The target is a D-2-hydroxyacid dehydrogenase family protein.

Target sequence: MSVQIAVIDDWQDVARDVVDWSLLSGIGQVSFIHDYPSDTAAMSERLAPFEVICVMRERSRFDAALLRSLPRLKLLLTGGMRNAAIDLAAAASLGIQVCGTDSYKHAAPELTWALIMAQTRNLLSEASALRAGLWQQGLGGDLHGKTLGILGLGSIGQRVAQFGQVFGMRVIAWSENLTAERAAAAGVTYVNKQQLFEQADVLSVHLVLSERSRGLVDAQALAWMKPSALLVNTARGPIVDEAALISALERGRLAGAALDVFEQEPLPLDHPLRRLPNVLATPHVGYVSQQNYRQFFAQMIEDIQAWAAGQPIRQLG

Starting minibinder: MRKYEYEVRVRYRHKETGEIITIVYAYDDNVPDPYMDVYDENGKDIEVDEYDFELSDYDFISAE

Modelled complex:
Amino acid sequence: MSVQIAVIDDWQDVARDVVDWSLLSGIGQVSFIHDYPSDTAAMSERLAPFEVICVMRERSRFDAALLRSLPRLKLLLTGGMRNAAIDLAAAASLGIQVCGTDSYKHAAPELTWALIMAQTRNLLSEASALRAGLWQQGLGGDLHGKTLGILGLGSIGQRVAQFGQVFGMRVIAWSENLTAERAAAAGVTYVNKQQLFEQADVLSVHLVLSERSRGLVDAQALAWMKPSALLVNTARGPIVDEAALISALERGRLAGAALDVFEQEPLPLDHPLRRLPNVLATPHVGYVSQQNYRQFFAQMIEDIQAWAAGQPIRQLG
Amino acid sequence: MRKYEYEVRVRYRHKETGEIITIVYAYDDNVPDPYMDVYDENGKDIEVDEYDFELSDYDFISAE
Repeated sequence: MSVQIAVIDDWQDVARDVVDWSLLSGIGQVSFIHDYPSDTAAMSERLAPFEVICVMRERSRFDAALLRSLPRLKLLLTGGMRNAAIDLAAAASLGIQVCGTDSYKHAAPELTWALIMAQTRNLLSEASALRAGLWQQGLGGDLHGKTLGILGLGSIGQRVAQFGQVFGMRVIAWSENLTAERAAAAGVTYVNKQQLFEQADVLSVHLVLSERSRGLVDAQALAWMKPSALLVNTARGPIVDEAALISALERGRLAGAALDVFEQEPLPLDHPLRRLPNVLATPHVGYVSQQNYRQFFAQMIEDIQAWAAGQPIRQLG
Repeated sequence: MRKYEYEVRVRYRHKETGEIITIVYAYDDNVPDPYMDVYDENGKDIEVDEYDFELSDYDFISAE
């Protein structure tokens, strides 16, 4: 029997073109589903025929109620190493295998620097003004000789730091578990938290969201920042106290922000961060790149092939 | 302390080093992405970037 395979959450309608899905032709038939209701009963009906479902990160919630309503479902695949929108305990009790993928590590650092450079040189406002028939509306800033503060010197933070060094910036870093030795090994100056916020001209957030990091960039931390500084967040929205950030930006206490992540996603249409003139906001596209999508979907195909052969790989539960 | 709808604990063994980690993450309707905490074999909370490891390098042990 041919396995029925759904690819959902493909908001950009690109999954069909990123990888060769015909690699699954000996196993089953792939359906690409681009819209479905958020109502559980309608989603149940839409997904009921499928034995295999490929999701994109936490875009759709697979709670116990939904999983119980999908009697044909045998395999659930997500991009990345985890997905908290999937109730793994319920999946296990229902005999549903859950598998994930590795992640492409260069997409997030690249978007981080695109945001820094676009905001520093006013690229969005100047490009928009040009389309409107205007010419040279403002004066951009410079990076050379400025201080880049890295909040979180893991894999992504180190890559961002390397780019800052190439631009001739002084790079400083702090996080709770960072040591002076580890910072020195990366060619970065270790500082304490207060020094990080006080000295940075550009502060870039690269922490995992955890109980320790939620709200770590609070009103006090923002008050330490130079009035001329740029806050950049491509990690997770709740690491920054968003209300405190909005207040600082509205009052002119902080020059600007470049944000790819938010406390609520999708960002509500009436949200201040869509309209503040000193904010460059993008819709969580740090992972939305050709190579990362290729890795996600290519590894999902591998996961399906391994599962069909009775040898599941990259298991999450 | 925030209230969570559910909490997930997944344990992995690194294929080459044998090191065991526990990844704990929780879902909250008000937060689009889950919290993530990572613990070593001794229960010590360690700060890691989720991109610091490749899922392909690990063997699954358990989830609950």

All structures and binding outcomes here are computed predictions, not measurements.

## Step 1: binder positions 32, 33 and 49

The binder takes glutamate in place of Pro32 and asparagine in place of both Asp33 and Asp49. On the target, Pro32 touches Glu263, Asp33 pairs with Arg236 but sits near acidic Glu58, and Asp49 hydrogen-bonds to the Ile156 backbone.

Together these loop changes are predicted to boost binding, giving the new working design. Asn33 bonds to the target backbone at Phe262 and Glu263, Asn49 meets Gly152 and Gly154, and Glu32 lies against like-charged Glu265. Relieving repulsion near Glu58 may help, but no change is tested alone.

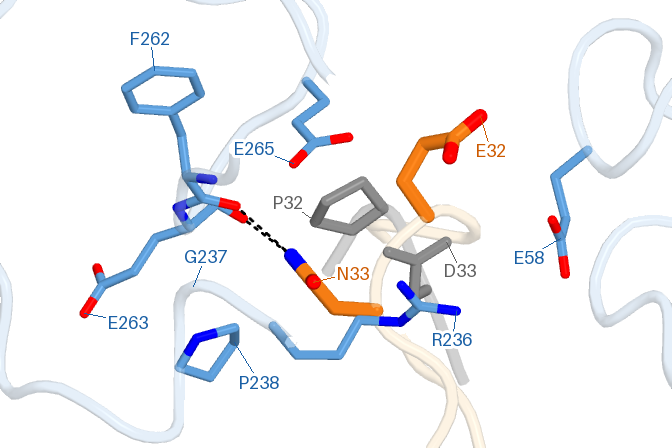
Asparagine in place of Asp33 and glutamate in place of Pro32 (old gray, new orange), near target Arg236, Phe262 and Glu263 (blue). Only one of the repeated predictions is pictured each time, with dashes for its possible hydrogen bonds; a bond that most other predictions lack is treated as absent in the text.

## Step 2: binder position 31

Proline goes in place of Val31, a loop residue resting on target Ala85.

Predicted binding is unchanged, so valine stays. Proline only grazes target Glu58, suggesting that the Ala85 contact matters little.

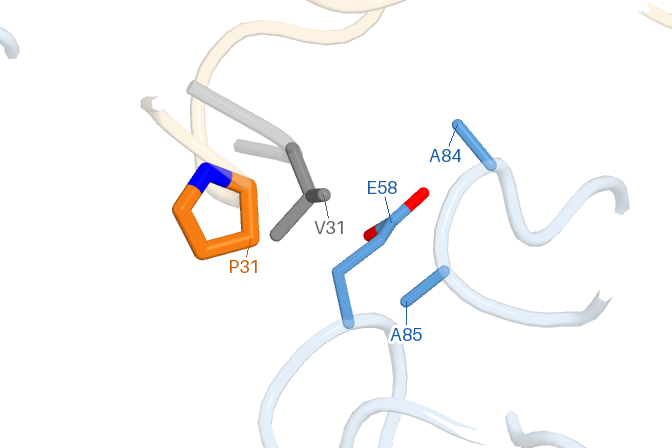
Proline in place of Val31, near target Glu58 and Ala85.

## Step 3: binder position 8

The first strand gets glutamine in place of Val8, which leans on target Leu88.

This variant is predicted to bind better and is carried forward. Gln8 hydrogen-bonds to the target backbone at Ile86 and Leu88. Its longer, amide-tipped side chain probably satisfies polar groups that valine cannot.

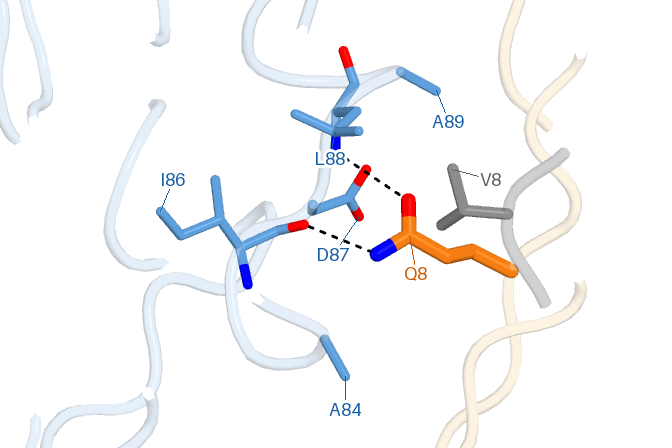
Glutamine in place of Val8, near target Ile86 and Leu88.

## Step 4: binder position 6

The change is tryptophan in place of Tyr6, a first-strand residue that touches and hydrogen-bonds to target Asp87.

The variant is predicted to bind about as well and is not kept. Tryptophan still touches Asp87 and bonds to the target's Ala84 backbone, apparently an even trade.

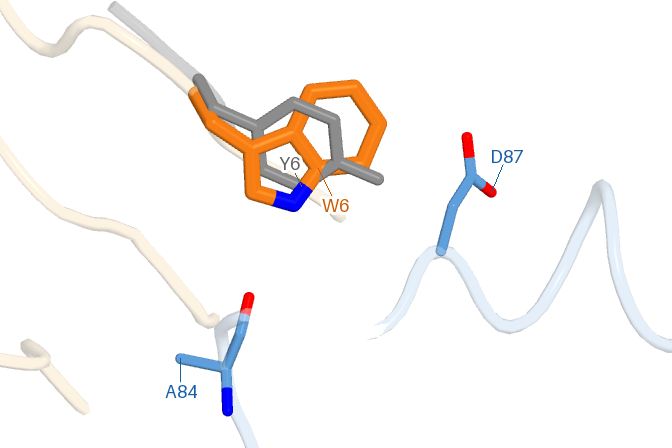
Tryptophan in place of Tyr6, near target Ala84 and Asp87.

## Step 5: binder position 50

Aspartate goes in place of Glu50, a loop residue that forms a salt bridge with target Arg82 and touches Ile156.

Predicted binding holds steady, and glutamate remains. The shorter acid keeps the bridge but loses Ile156, a contact that seems dispensable.

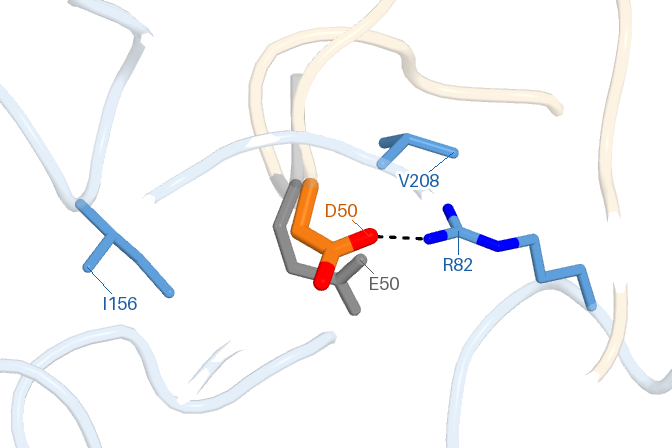
Aspartate in place of Glu50, near target Arg82 and Ile156.

## Step 6: binder position 8

The binder takes phenylalanine in place of Gln8, which bonds to the target backbone at Ile86 and Leu88.

This is predicted to diminish binding, so glutamine stays. The ring rests on Leu88 but, like valine, cannot make those bonds. The site appears to reward hydrogen bonding over hydrophobic contact.

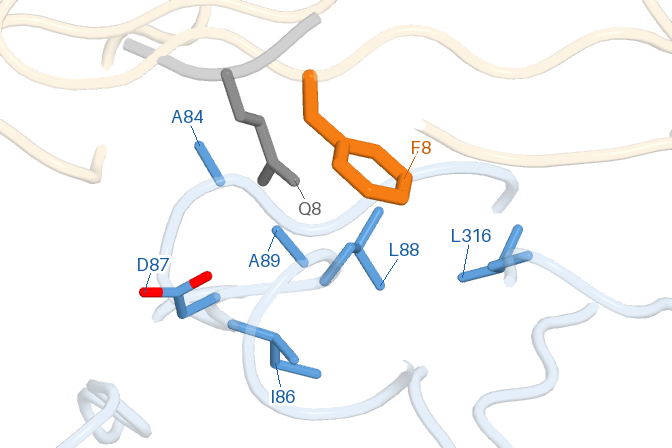
Phenylalanine in place of Gln8, near target Ile86 and Leu88.

## Step 7: binder position 6

Histidine goes in place of Tyr6, the partner of target Asp87.

The predicted effect is neutral, and tyrosine is retained. Histidine merely brushes target Arg61, so the Asp87 bond is probably not essential.

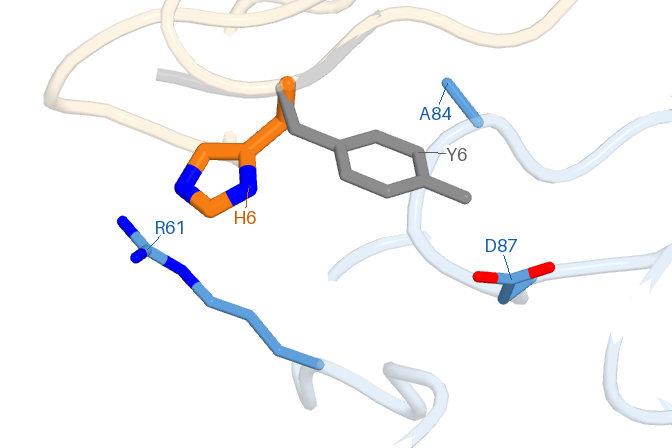
Histidine in place of Tyr6, near target Arg61 and Asp87.

## Step 8: binder positions 47, 48 and 50

One loop receives aspartate in place of Glu47, arginine in place of Val48 and tyrosine in place of Glu50. On the target, Glu47 contacts Ser175, Asn177 and Arg212, Val48 grazes Val208, and Glu50 pairs with Arg82.

The variant is predicted to bind far worse and is dropped. It has no reliable placement, so contacts cannot explain the loss. Adding positive charge and removing an acid near the target's arginines is one possible cause.

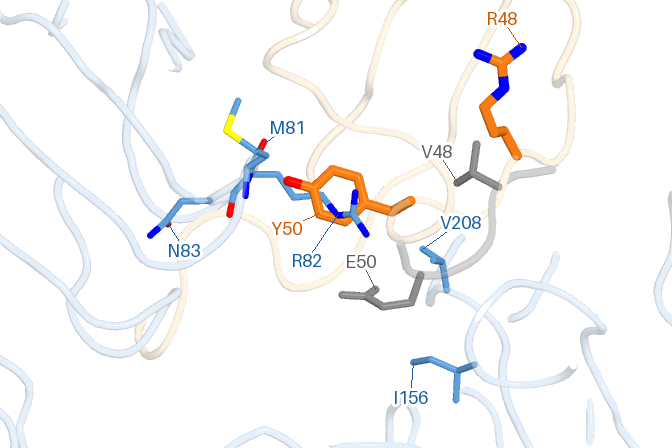
Tyrosine in place of Glu50 and arginine in place of Val48, overlaid on the earlier pose near target Arg82 and Val208.

## Step 9: binder positions 3, 56 and 63

This step puts leucine in place of Lys3, glutamate in place of Ser56 and methionine in place of Ala63. In the loops, Lys3 has no lasting contact and Ser56 skims target Met81. Ala63, on the fourth strand, touches target Leu88 and Ala89.

The set is predicted to diminish binding greatly and is discarded. Leu3 stays free, Glu56 pairs with target Lys105, and Met63 keeps alanine's partners. Binder Tyr12 and Leu55 both lose target Leu316, which may matter, but the responsible change is unclear.

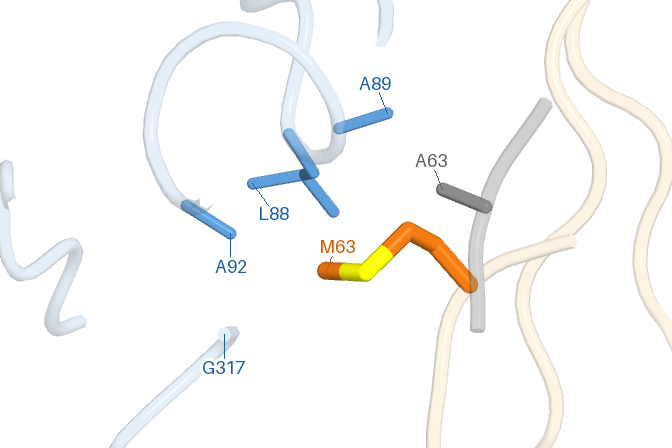
Methionine in place of Ala63, near target Leu88 and Ala89.

## Step 10: binder position 47

Arginine goes in place of Glu47, which bonds to target Ser175 and Asn177 and lies against Arg212.

Predicted binding stays level, and the change is not adopted. Arginine pairs with target Glu176, perhaps offsetting repulsion from Arg212 and the loss of binder Glu50's bridge to target Arg82.

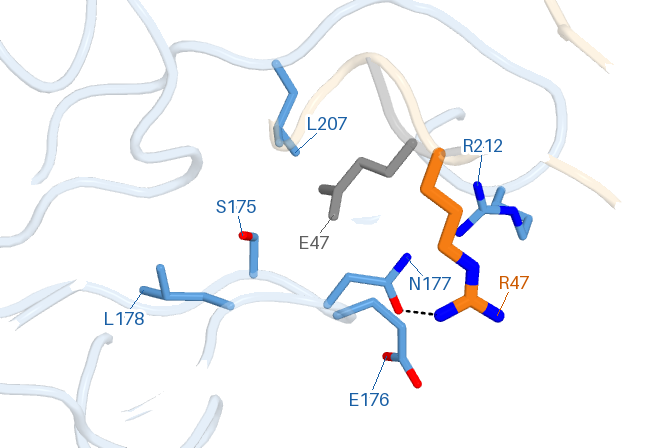
Arginine in place of Glu47, near target Glu176, Asn177 and Arg212.

## Step 11: binder positions 30 and 51

Two loops change, with serine in place of Asn30 and proline in place of Tyr51. Asn30 bonds to the target's Glu263 backbone. Tyr51 touches target Ser103, Lys105 and Ile156, and its backbone bonds to Lys105.

The variant is predicted to bind worse and is set aside. Serine preserves the Glu263 bond, while proline touches only target Ser155. Proline's lost contacts and rigid backbone make it the likelier cause, though it is not tested alone.

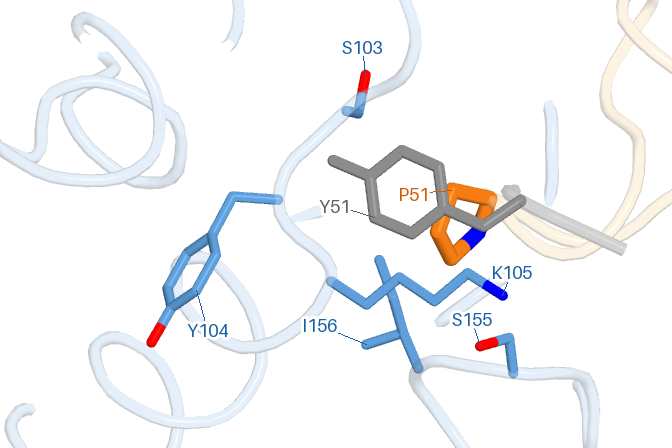
Proline in place of Tyr51, near target Lys105, Ser155 and Ile156.

## Step 12: binder positions 27 and 64

The binder takes lysine in place of Tyr27 and asparagine in place of Glu64. Tyr27, on the second strand, bonds to target Arg61 and touches Ala84, while terminal Glu64 just reaches target Ala89.

These changes are predicted to diminish binding, and neither is kept. Lys27 only brushes Ala84, and Asn64 has no stable partner. Trading a ring that rests on Arg61 for a like charge plausibly accounts for the loss.

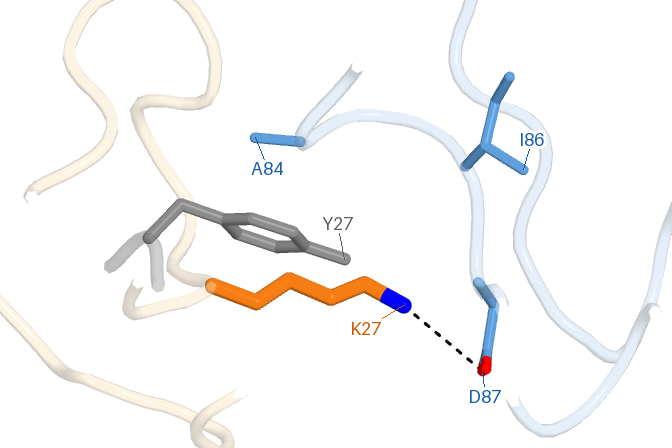
Lysine in place of Tyr27, with the old binder overlaid on the new pose, near target Ala84 and Asp87.

## Step 13: binder positions 5 and 47

This step puts lysine in place of Glu5 and aspartate in place of Glu47. Glu5, on the first strand, pairs with target Arg61, and Glu47 contacts target Ser175, Asn177 and Arg212.

The result is predicted to bind better and becomes the working design. Lys5 makes no lasting contact, while Asp47 bonds to Asn177 and gains a salt bridge to Arg212. The shorter acid may position its charge better, although the two changes cannot be separated. Aspartate alone therefore seems unlikely to explain step 8.

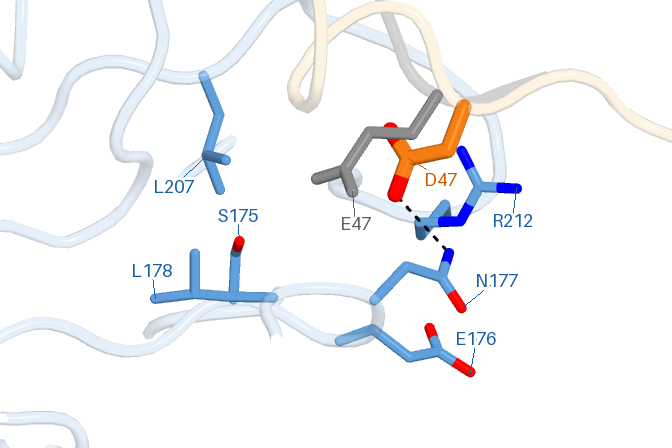
Aspartate in place of Glu47, near target Asn177 and Arg212.

## Step 14: binder positions 25 and 31

Glutamate goes in place of Tyr25, which touches target Ala84 from the second strand, and proline in place of Val31, now against target Glu58 and Ala85.

Predicted binding is much the same, so both are left behind. Glu25 keeps Ala84 and pairs with target Arg82, while proline makes only glancing contacts. The contacts do not explain why the extra bridge brings no gain.

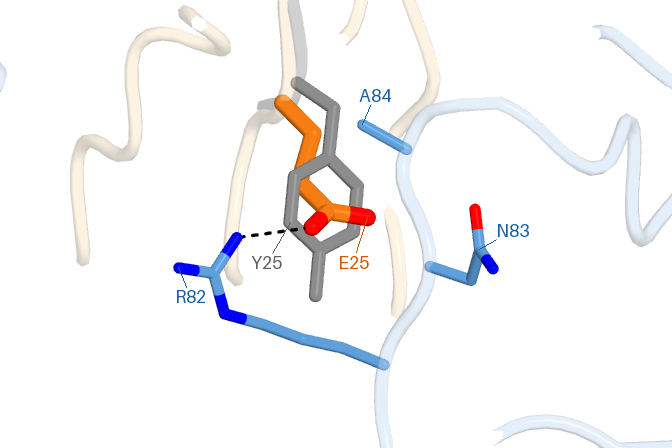
Glutamate in place of Tyr25, near target Arg82 and Ala84.

## Step 15: binder position 31

The sole change is proline in place of Val31, the neighbor of target Glu58 and Ala85.

The variant is predicted to bind equally well, and valine stays. Proline retains the Glu58 contact. Its neutrality here suggests that Glu25 is also roughly neutral in step 14.

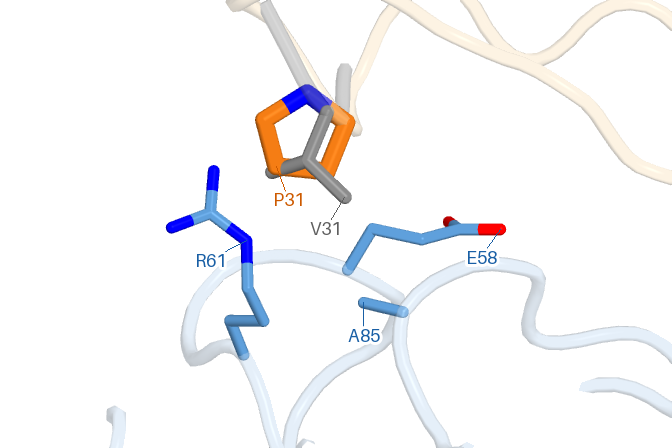
Proline in place of Val31, near target Glu58, Arg61 and Ala85.

## Step 16: binder positions 6, 28 and 50

The binder takes tryptophan in place of Tyr6, tyrosine in place of Asp28 and aspartate in place of Glu50. Tyr6 now bonds to target Arg61, and loop residue Asp28 has no regular partner. Glu50 now engages target Ser175, Asn177, Leu178 and Arg182.

The combination is predicted to diminish binding and is dropped. Trp6 touches target Ala84 and Asp87, Tyr28 reaches target Glu211 and Arg214, and Asp50 loses Ser175, Leu178 and the Arg182 salt bridge. Trp6 and Asp50 are each neutral earlier, so the cause may be Tyr28 or their altered surroundings.

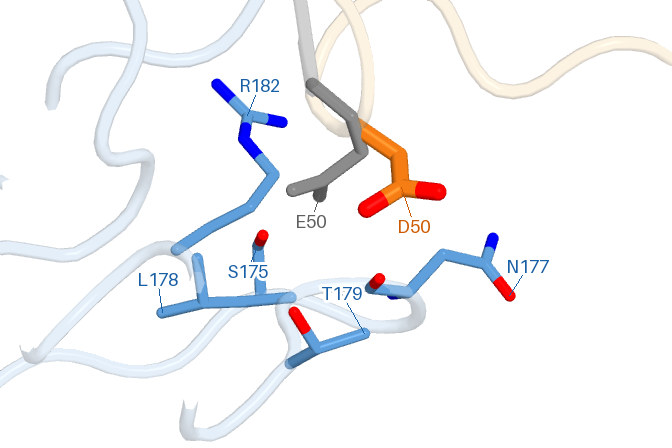
Aspartate in place of Glu50, near target Ser175, Leu178 and Arg182.

## What the predictions favor

The best design, from step 13, combines Lys5, Gln8, Glu32, Asn33, Asp47 and Asn49. It is predicted to bind far better than the start, with a confidently modelled interface.

Final sequence: MRKYKYEQRVRYRHKETGEIITIVYAYDDNVENPYMDVYDENGKDIDVNEYDFELSDYDFISAE

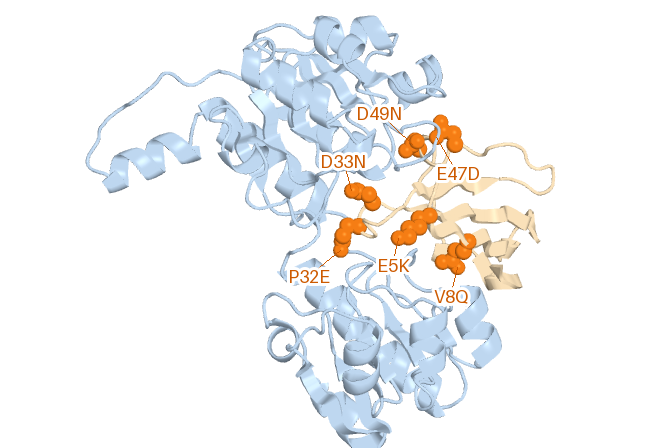
The final complex, with the target pale blue, the binder pale orange and changed side chains as orange spheres.

The clearest preference is for glutamine at binder position 8, where it bonds to the target backbone around Ile86 and outperforms both hydrophobic residues tried. Grouped changes also favor a neutral amide at 33, against the target backbone at Phe262 and Glu263, another at 49, and a short acid at 47 beside target Arg212.

The modelled interface also rests on binder Tyr27 against target Arg61, Tyr35 and Met36 along the target loop around Leu209, and Glu50 reaching target Arg182. Binder positions 6 and 31 tolerate the single changes tried.

The predictions argue against phenylalanine at 8. On the less certain evidence of grouped changes, they also discourage lysine at 27, proline at 51, arginine at 48 with tyrosine at 50, and the combinations in steps 9 and 16. An added salt bridge does not by itself ensure better predicted binding.